Design review of a nanobody against an Actinomycetes pyridoxamine 5'-phosphate oxidase-related FMN-binding protein

Target sequence: MRIDQITEILDRPLSQEMLARDLCRLAYVAKDGTPRNIPIAFAWNGKEAVMCTSKNAPKLASLRQNPAVAITIDTEVHPPKILLVRGTVELDEVEGIPEEYLEMNGSYEMTAEQRVEWEAEIRSLYDGMVRIVMTPTWAKLIDFETTLPSAVEELVQQRAERRRQNGDSVRSDEPGTSTS

Starting nanobody: DVQLVESGGGLVNPGGSLRLSCAASGRTFAGFDAGWFRQAPGKEREFVVAISPHGITYDAVSLEGRFTISRDNAKNTVYLQINSLRPEDTAVYYCASGALEFGDADDVNVKVRYWGQGTLVTVSS

The predicted pose of the binder on its target:
Amino acid sequence: MRIDQITEILDRPLSQEMLARDLCRLAYVAKDGTPRNIPIAFAWNGKEAVMCTSKNAPKLASLRQNPAVAITIDTEVHPPKILLVRGTVELDEVEGIPEEYLEMNGSYEMTAEQRVEWEAEIRSLYDGMVRIVMTPTWAKLIDFETTLPSAVEELVQQRAERRRQNGDSVRSDEPGTSTS
Amino acid sequence: DVQLVESGGGLVNPGGSLRLSCAASGRTFAGFDAGWFRQAPGKEREFVVAISPHGITYDAVSLEGRFTISRDNAKNTVYLQINSLRPEDTAVYYCASGALEFGDADDVNVKVRYWGQGTLVTVSS
């Protein structure tokens, strides 16, 4: 998928709403070649999805071996809205606490004073972290309010087109024979 | 001072259910991991269940999903729902908070900063 296509999909208002959520499901390949699918907090920075973990997290060895990942961000309400993103990760070990960690784990329920105390406690508990930085290579937005009828609409249009198959265009049974 | 106060313990029959509460004062739960541990008589304190600031839950696999944690940051309270109680669940239950290091499901490394005083759960035999 081209970068301009990915950007167009991710810049849509619904995609930006999904990217503003707190959690995703991260799929990756473990060192033994089997899949893993875990819930994880993330932050979108305008071009990359960032996740943060401790230096000792077992998933880091797997991600070093195979950086190909996918994330799912969805609503748990009906009708569902779903953003699918595939990409590759780079692992960035940092001293102290990355700003993305504070952004993704900061709570609007804290007063300014409570937030200062929270940040100080977090910095006392961790001397460093690993930033898992995902660059998108593919994206798909699914909105069941606007896209669910499309399969039915395609079926209806195919029936109408077959009934009118006299002189507008000839479709062969073989794909790829368009005149555009 | 930071204080974690558990409540809701007591005597229950086998197969019953119980809901424990942990109210915090002097520190918000918001932004921190919280969890429950238990200590049966003559045994070491063991991990039961934890919840991240975003509601990701981690539970001890041996407990077969009978223990459910939830949080209510507006009330500064964490809950433990215990279902299908068994005599082996008899223990003092402790609320905990801090930064709990969780790996994949079997890799729990616990750095607890604050402990509650505990609440006793007794399951009659």

In the starting model, the nanobody's CDR1 lies along a target helix bearing Gln114, Trp118, Glu121 and Ile122. CDR2 meets a patch around target Leu23, Pro39 and Asn105, while CDR3 reaches target Leu125, Tyr126, Tyr28 and Pro58. Residues are numbered sequentially along each chain, not by an antibody scheme. All structures and binding changes here are computed predictions, not laboratory measurements. Each variant is built on the best design so far, the incumbent, and compared with it. Replacements are always in the binder.

Ala30Leu + Gly31Ser + Tyr114Lys ranks about the same as the starting design, which stays the incumbent. Ser31 keeps the backbone hydrogen bond that glycine makes to target Trp118. Ala30 and Tyr114 only graze the target, and their replacements find no lasting contact. The pose shifts, and binder Arg27 trades its salt bridge with target Glu121 for contact with target Gln114.

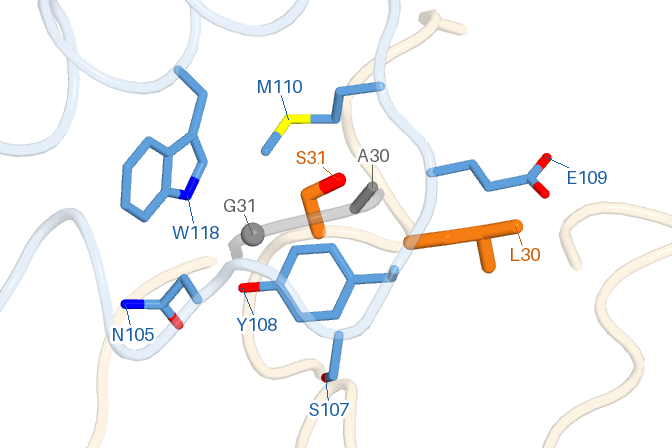
Gly31Ser and Ala30Leu are shown with old side chains in gray, new ones in orange, and target residues, including Met110 and Trp118, in blue. Only one of the repeated predictions is pictured each time, with dashes for its possible hydrogen bonds; the text counts only contacts that most of the models share.

Pro53Asn + Asp107Gly + Arg113Leu is predicted to strengthen binding and becomes the incumbent. Where proline only brushes target Asn105, Asn53 hydrogen bonds to its backbone. Position 113 moves from target Glu121 to Leu125, a natural nonpolar partner for leucine, while Gly107 gives up contact with target Pro58. Binder Arg27 also gains a salt bridge to target Glu117. The new hydrogen bond and leucine pairing may both help, but their contributions cannot be separated.

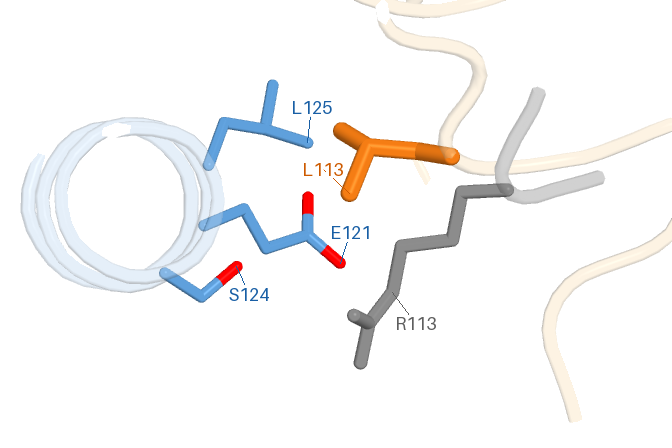
Arg113Leu is shown with target Glu121, Ser124 and Leu125.

Leu113Phe leaves predicted affinity essentially unchanged, so leucine stays. The larger ring keeps target Leu125 and also reaches Tyr126, but binder Arg27 loses its salt bridge to target Glu117. Gains and losses may cancel, and either hydrophobic side chain seems to fit.

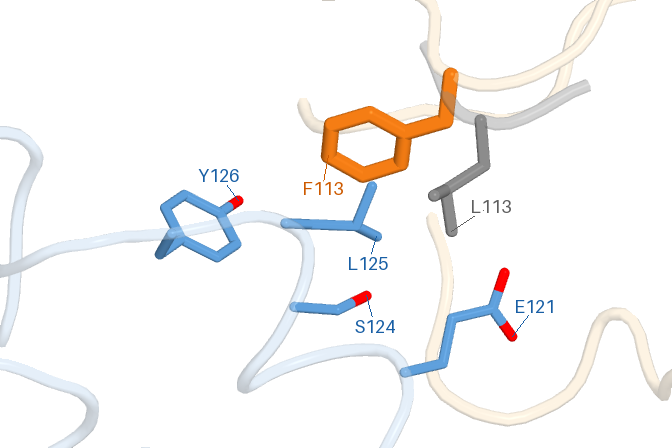
Leu113Phe is shown with target Glu121, Leu125 and Tyr126.

Asp104Glu ranks level with the incumbent and is not kept. This CDR3 aspartate hydrogen bonds to target Tyr28 and forms a salt bridge with target Arg36. Glutamate, one carbon longer, instead rests against target Tyr28, Pro58 and Lys59 and hydrogen bonds to Ser62, apparently an even exchange.

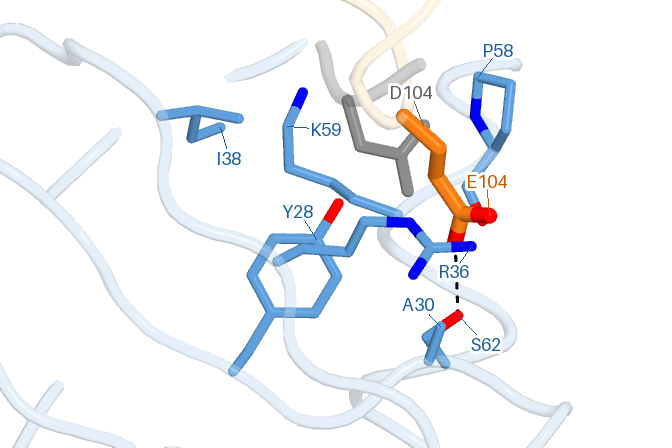
Asp104Glu is shown among target Tyr28, Arg36, Pro58, Lys59 and Ser62.

With Gly103Ala, predicted affinity increases, and the replacement is carried forward. Direct contact explains little: glycine skims target Ile38, and alanine skims Ile38 and Lys59. Its CDR3 neighbours change more. Binder Leu100 gains a backbone hydrogen bond to target Tyr126, and binder Glu101 leaves target Thr53, pairs backbone to backbone with target Ser54 and hydrogen bonds to target Asn56. Alanine is less flexible than glycine and may favor this arrangement of the loop.

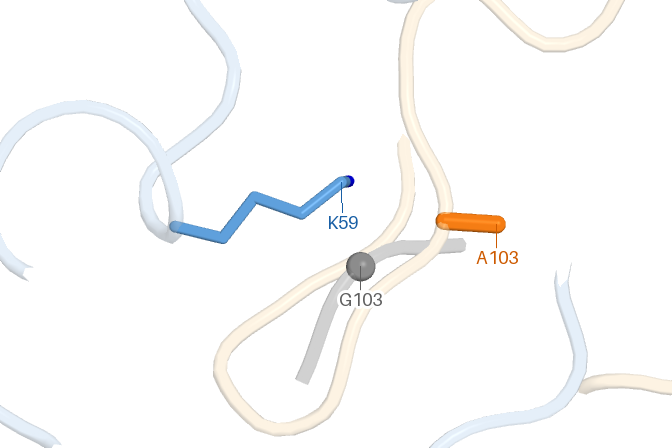
Gly103Ala is shown beside target Lys59.

Arg27Lys + Ala30Gly + Phe32Trp ranks worse and is dropped. In CDR1, Arg27 forms salt bridges with target Glu117 and Glu121, whereas lysine keeps only Glu117. Trp32 meets the same helix residues as phenylalanine, and position 30 remains marginal. Binder Asn73, in the framework, loses its hydrogen bond to target Glu109. Losing arginine's broad charged group is a plausible cause, though it is not tested alone.

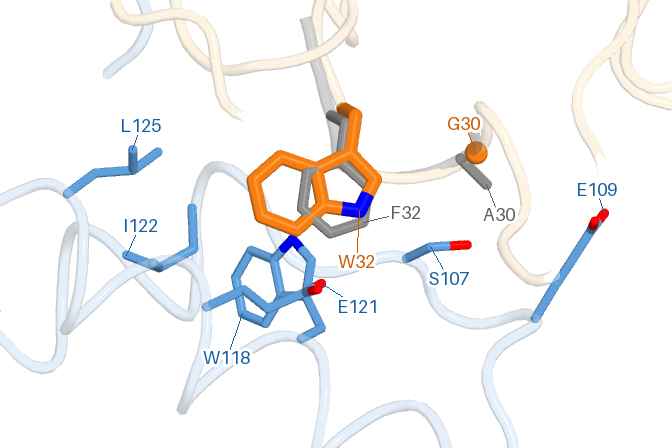
Phe32Trp and Ala30Gly are shown with target Glu109, Trp118, Glu121 and Ile122.

Ala99Thr ranks better and gives the new incumbent. Alanine simply lies against target Tyr126. Threonine hydrogen bonds to that tyrosine and packs against target Leu125, so its hydroxyl and methyl groups appear well matched to this partly polar, partly greasy spot. Nearby in CDR3, Glu101 gains a hydrogen bond to target Ser54, while binder Leu100 loses its backbone bond to target Tyr126.

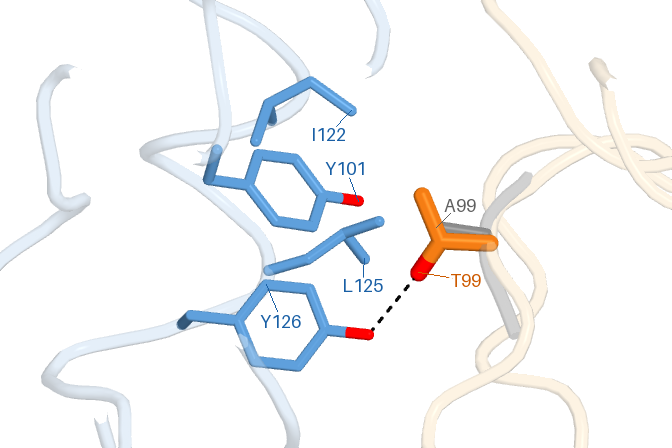
Ala99Thr is shown with target Tyr101, Ile122, Leu125 and Tyr126.

Thr28Ser + Asp104Glu + Ala105Asp is predicted to weaken binding, and the incumbent stands. Ser28, lacking threonine's methyl group, loses target Gln114. In this incumbent, Asp104 holds target Lys59 by a salt bridge and a hydrogen bond to its backbone, and glutamate abandons these to lie against target Tyr28 and Arg36. Asp105 gains a salt bridge with that arginine, but binder Glu101 and Phe102 lose contacts with target Asn56. The new charge pair apparently fails to offset the losses.

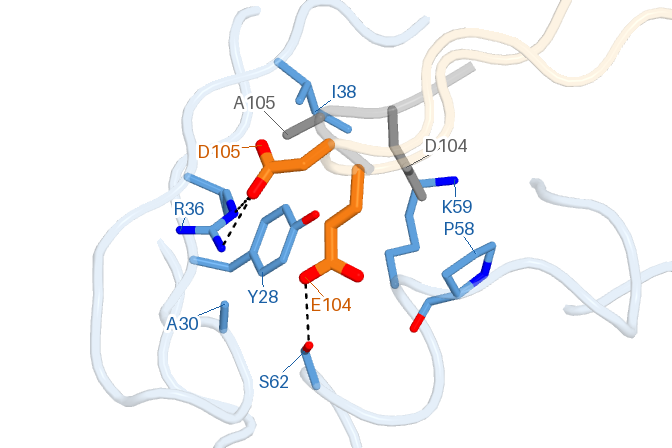
Asp104Glu and Ala105Asp are shown with target Tyr28, Arg36 and Lys59.

Asp104Glu + Ala105Asp + Leu113Ala also ranks worse and is set aside. Both new acids pair with target Arg36, and contacts with target Lys59 and Asn56 are lost again. Ala113 keeps target Leu125 but no longer reaches Glu121. The repeated pattern suggests that the shared replacements draw CDR3 out of a better arrangement, although each variant carries another change that could contribute.

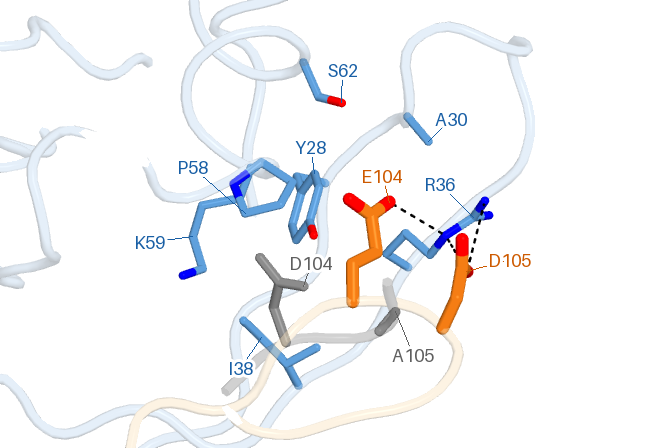
Asp104Glu and Ala105Asp are shown near target Arg36, Pro58 and Lys59.

With Ala105Phe, predicted affinity decreases sharply, so alanine is retained. The small methyl group sits against target Arg36, which the phenyl ring hardly contacts. Binder Glu101 shifts back toward target Thr53 and loses Asn56, and binder Phe102 comes away from target Asn56 and Ala57. The loop probably cannot accommodate the ring without rearranging. Aspartate here accompanies a similar shift, consistent with a preference for a small side chain.

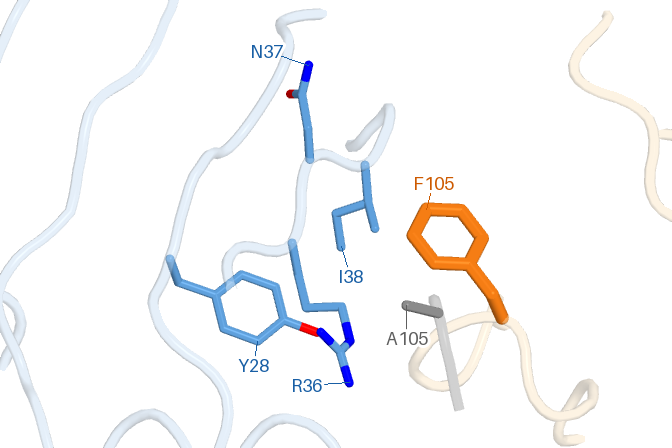
Ala105Phe is shown with target Tyr28, Arg36, Asn37 and Ile38.

Arg27Ala + Phe102Lys + Ala105Lys ranks far worse and is discarded. The model cannot place this nanobody reliably, so only the old contacts offer clues. The replacements remove the arginine that pairs with target Glu117 and Glu121 and the ring that covers target Asn56, Ala57 and Pro58. They would also put a positive charge beside target Arg36. Any of these could be costly.

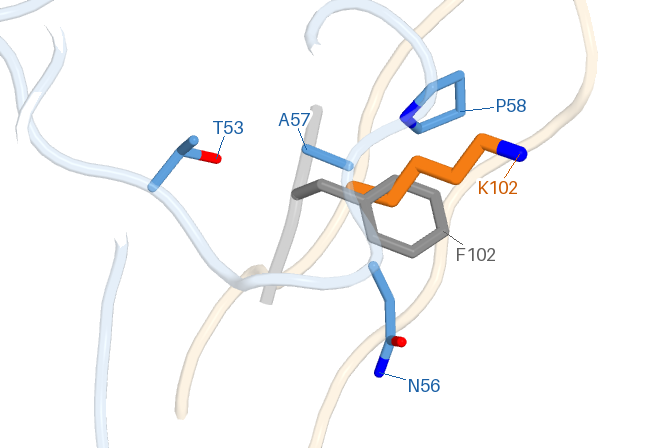
Phe102Lys is laid onto the incumbent's pose beside target Asn56, Ala57 and Pro58.

Phe32Lys + Asp106Trp + Lys111Met is predicted to weaken binding greatly and is not adopted. No dependable pose emerges. In the incumbent, Phe32 rests on target Trp118 and Glu121, binder Asp106 pairs with target Arg36, and binder Lys111 lies along target Leu125 and Tyr126, hydrogen bonding to the leucine's backbone. Each replacement removes the relevant chemistry (an aromatic ring, a negative charge, a hydrogen bond donor), so none can be singled out.

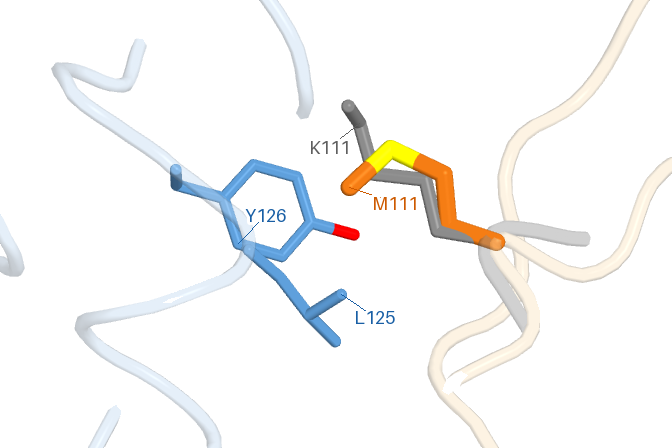
Lys111Met is laid onto the incumbent's pose beside target Leu125 and Tyr126.

Thr99Val + Asp104Lys + Tyr114Phe ranks far worse, leaving the incumbent in place. Valine keeps threonine's shape but cannot make its hydrogen bond to target Tyr126, and Phe114 likewise lacks the hydroxyl that bonds to target Glu121. Lys104 loses the salt bridge to target Lys59 and only grazes Asn56 and Pro58. Binder Glu101 and Ala105 also shed contacts. Charge repulsion and the missing hydroxyls may all contribute.

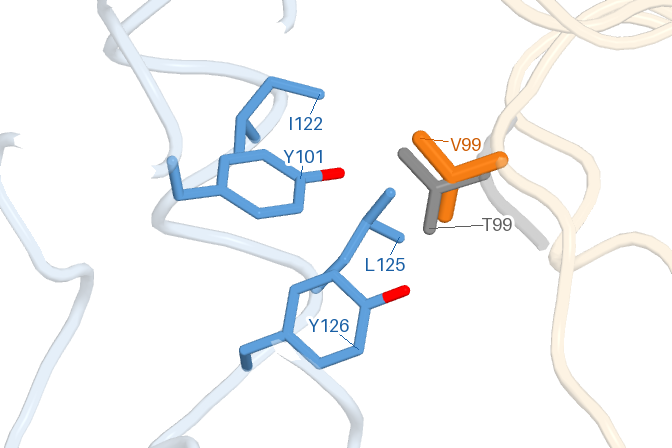
Thr99Val is shown with target Tyr101, Ile122, Leu125 and Tyr126.

Ile56Val makes no appreciable difference to predicted binding, and isoleucine stays. Both branched side chains sit against target Leu23 and Pro39, suggesting that this CDR2 contact does not depend on isoleucine's extra carbon.

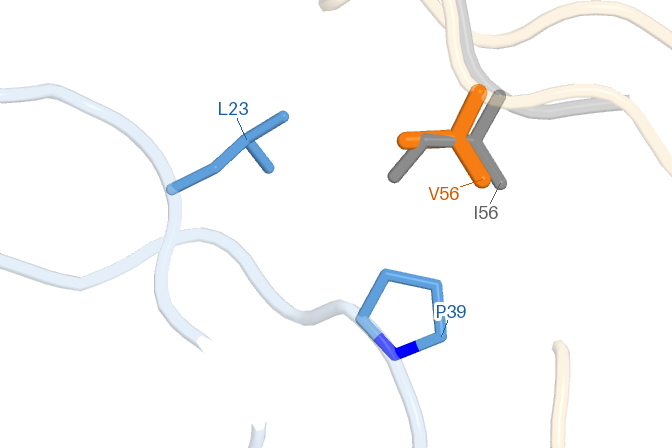
Ile56Val is shown with target Leu23 and Pro39.

For His54Arg + Glu101Asn + Lys111Tyr, predicted affinity decreases steeply, and the incumbent is kept. The pose is too uncertain to read new contacts. His54 normally nestles against target Asp22, Leu23 and Ala41, hydrogen bonding to Asp22, Asn105 and the Met104 backbone, and arginine may be too long for that niche. The other replacements alter residues that bond to target Ser54, Asn56 and Leu125, so the cause is unresolved.

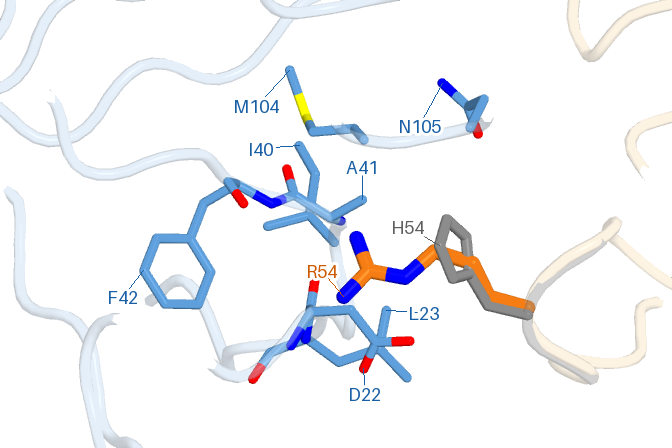
His54Arg is laid onto the incumbent's pose among target Asp22, Leu23, Met104 and Asn105.

Glu101Thr ranks far worse and is rejected. Binder Glu101 pairs its backbone with that of target Ser54 and also hydrogen bonds to Ser54 and Asn56. With threonine alone in its place, the model finds no trustworthy pose. A shorter, uncharged, branched side chain may fail to reach those partners or may disturb the backbone pairing.

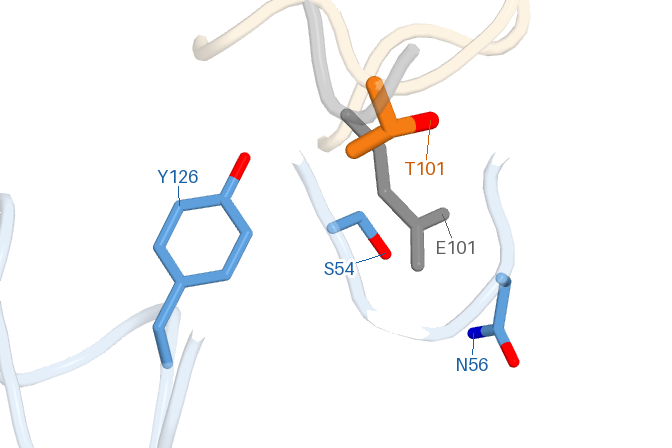
Glu101Thr is laid onto the incumbent's pose near target Ser54, Asn56 and Tyr126.

The best design overall carries Pro53Asn + Ala99Thr + Gly103Ala + Asp107Gly + Arg113Leu. It ranks far better than the start, and its interface is predicted with confidence.

Final nanobody: DVQLVESGGGLVNPGGSLRLSCAASGRTFAGFDAGWFRQAPGKEREFVVAISNHGITYDAVSLEGRFTISRDNAKNTVYLQINSLRPEDTAVYYCASGTLEFADADGVNVKVLYWGQGTLVTVSS

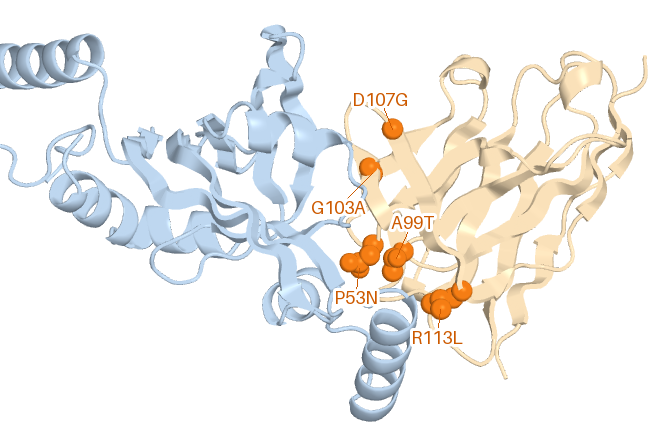
The whole final complex is shown with the target in pale blue, the binder in pale orange and side chains that differ from the start as orange spheres.

The predictions favor a CDR3 that follows the target from Ser54 to Lys59, using binder Glu101 for hydrogen bonds, Phe102 for packing, alanine rather than glycine at 103 and an acid at 104. Beside target Arg36, they favor a small Ala105, with Asp106 supplying the opposite charge. Target Leu125 and Tyr126 suit mixed chemistry from the binder: Thr99, Lys111 and a leucine or phenylalanine at 113. The evidence is most direct at binder positions 99, 101, 103 and 105, where single replacements change the ranking.

Elsewhere, the favored design sets binder Arg27 against target Glu117 and Glu121, binder Phe32 on target Trp118, and binder Asn53 and His54 at target Asn105, though these preferences rest on combined replacements. Either isoleucine or valine serves at binder position 56. The predictions argue against a bulky residue at 105 or threonine at 101 and, less directly, against lysine at 32, 102, 104 or 105, removing the hydroxyls at 99 and 114, or gaining salt bridges to target Arg36 at the expense of target Asn56 and Lys59.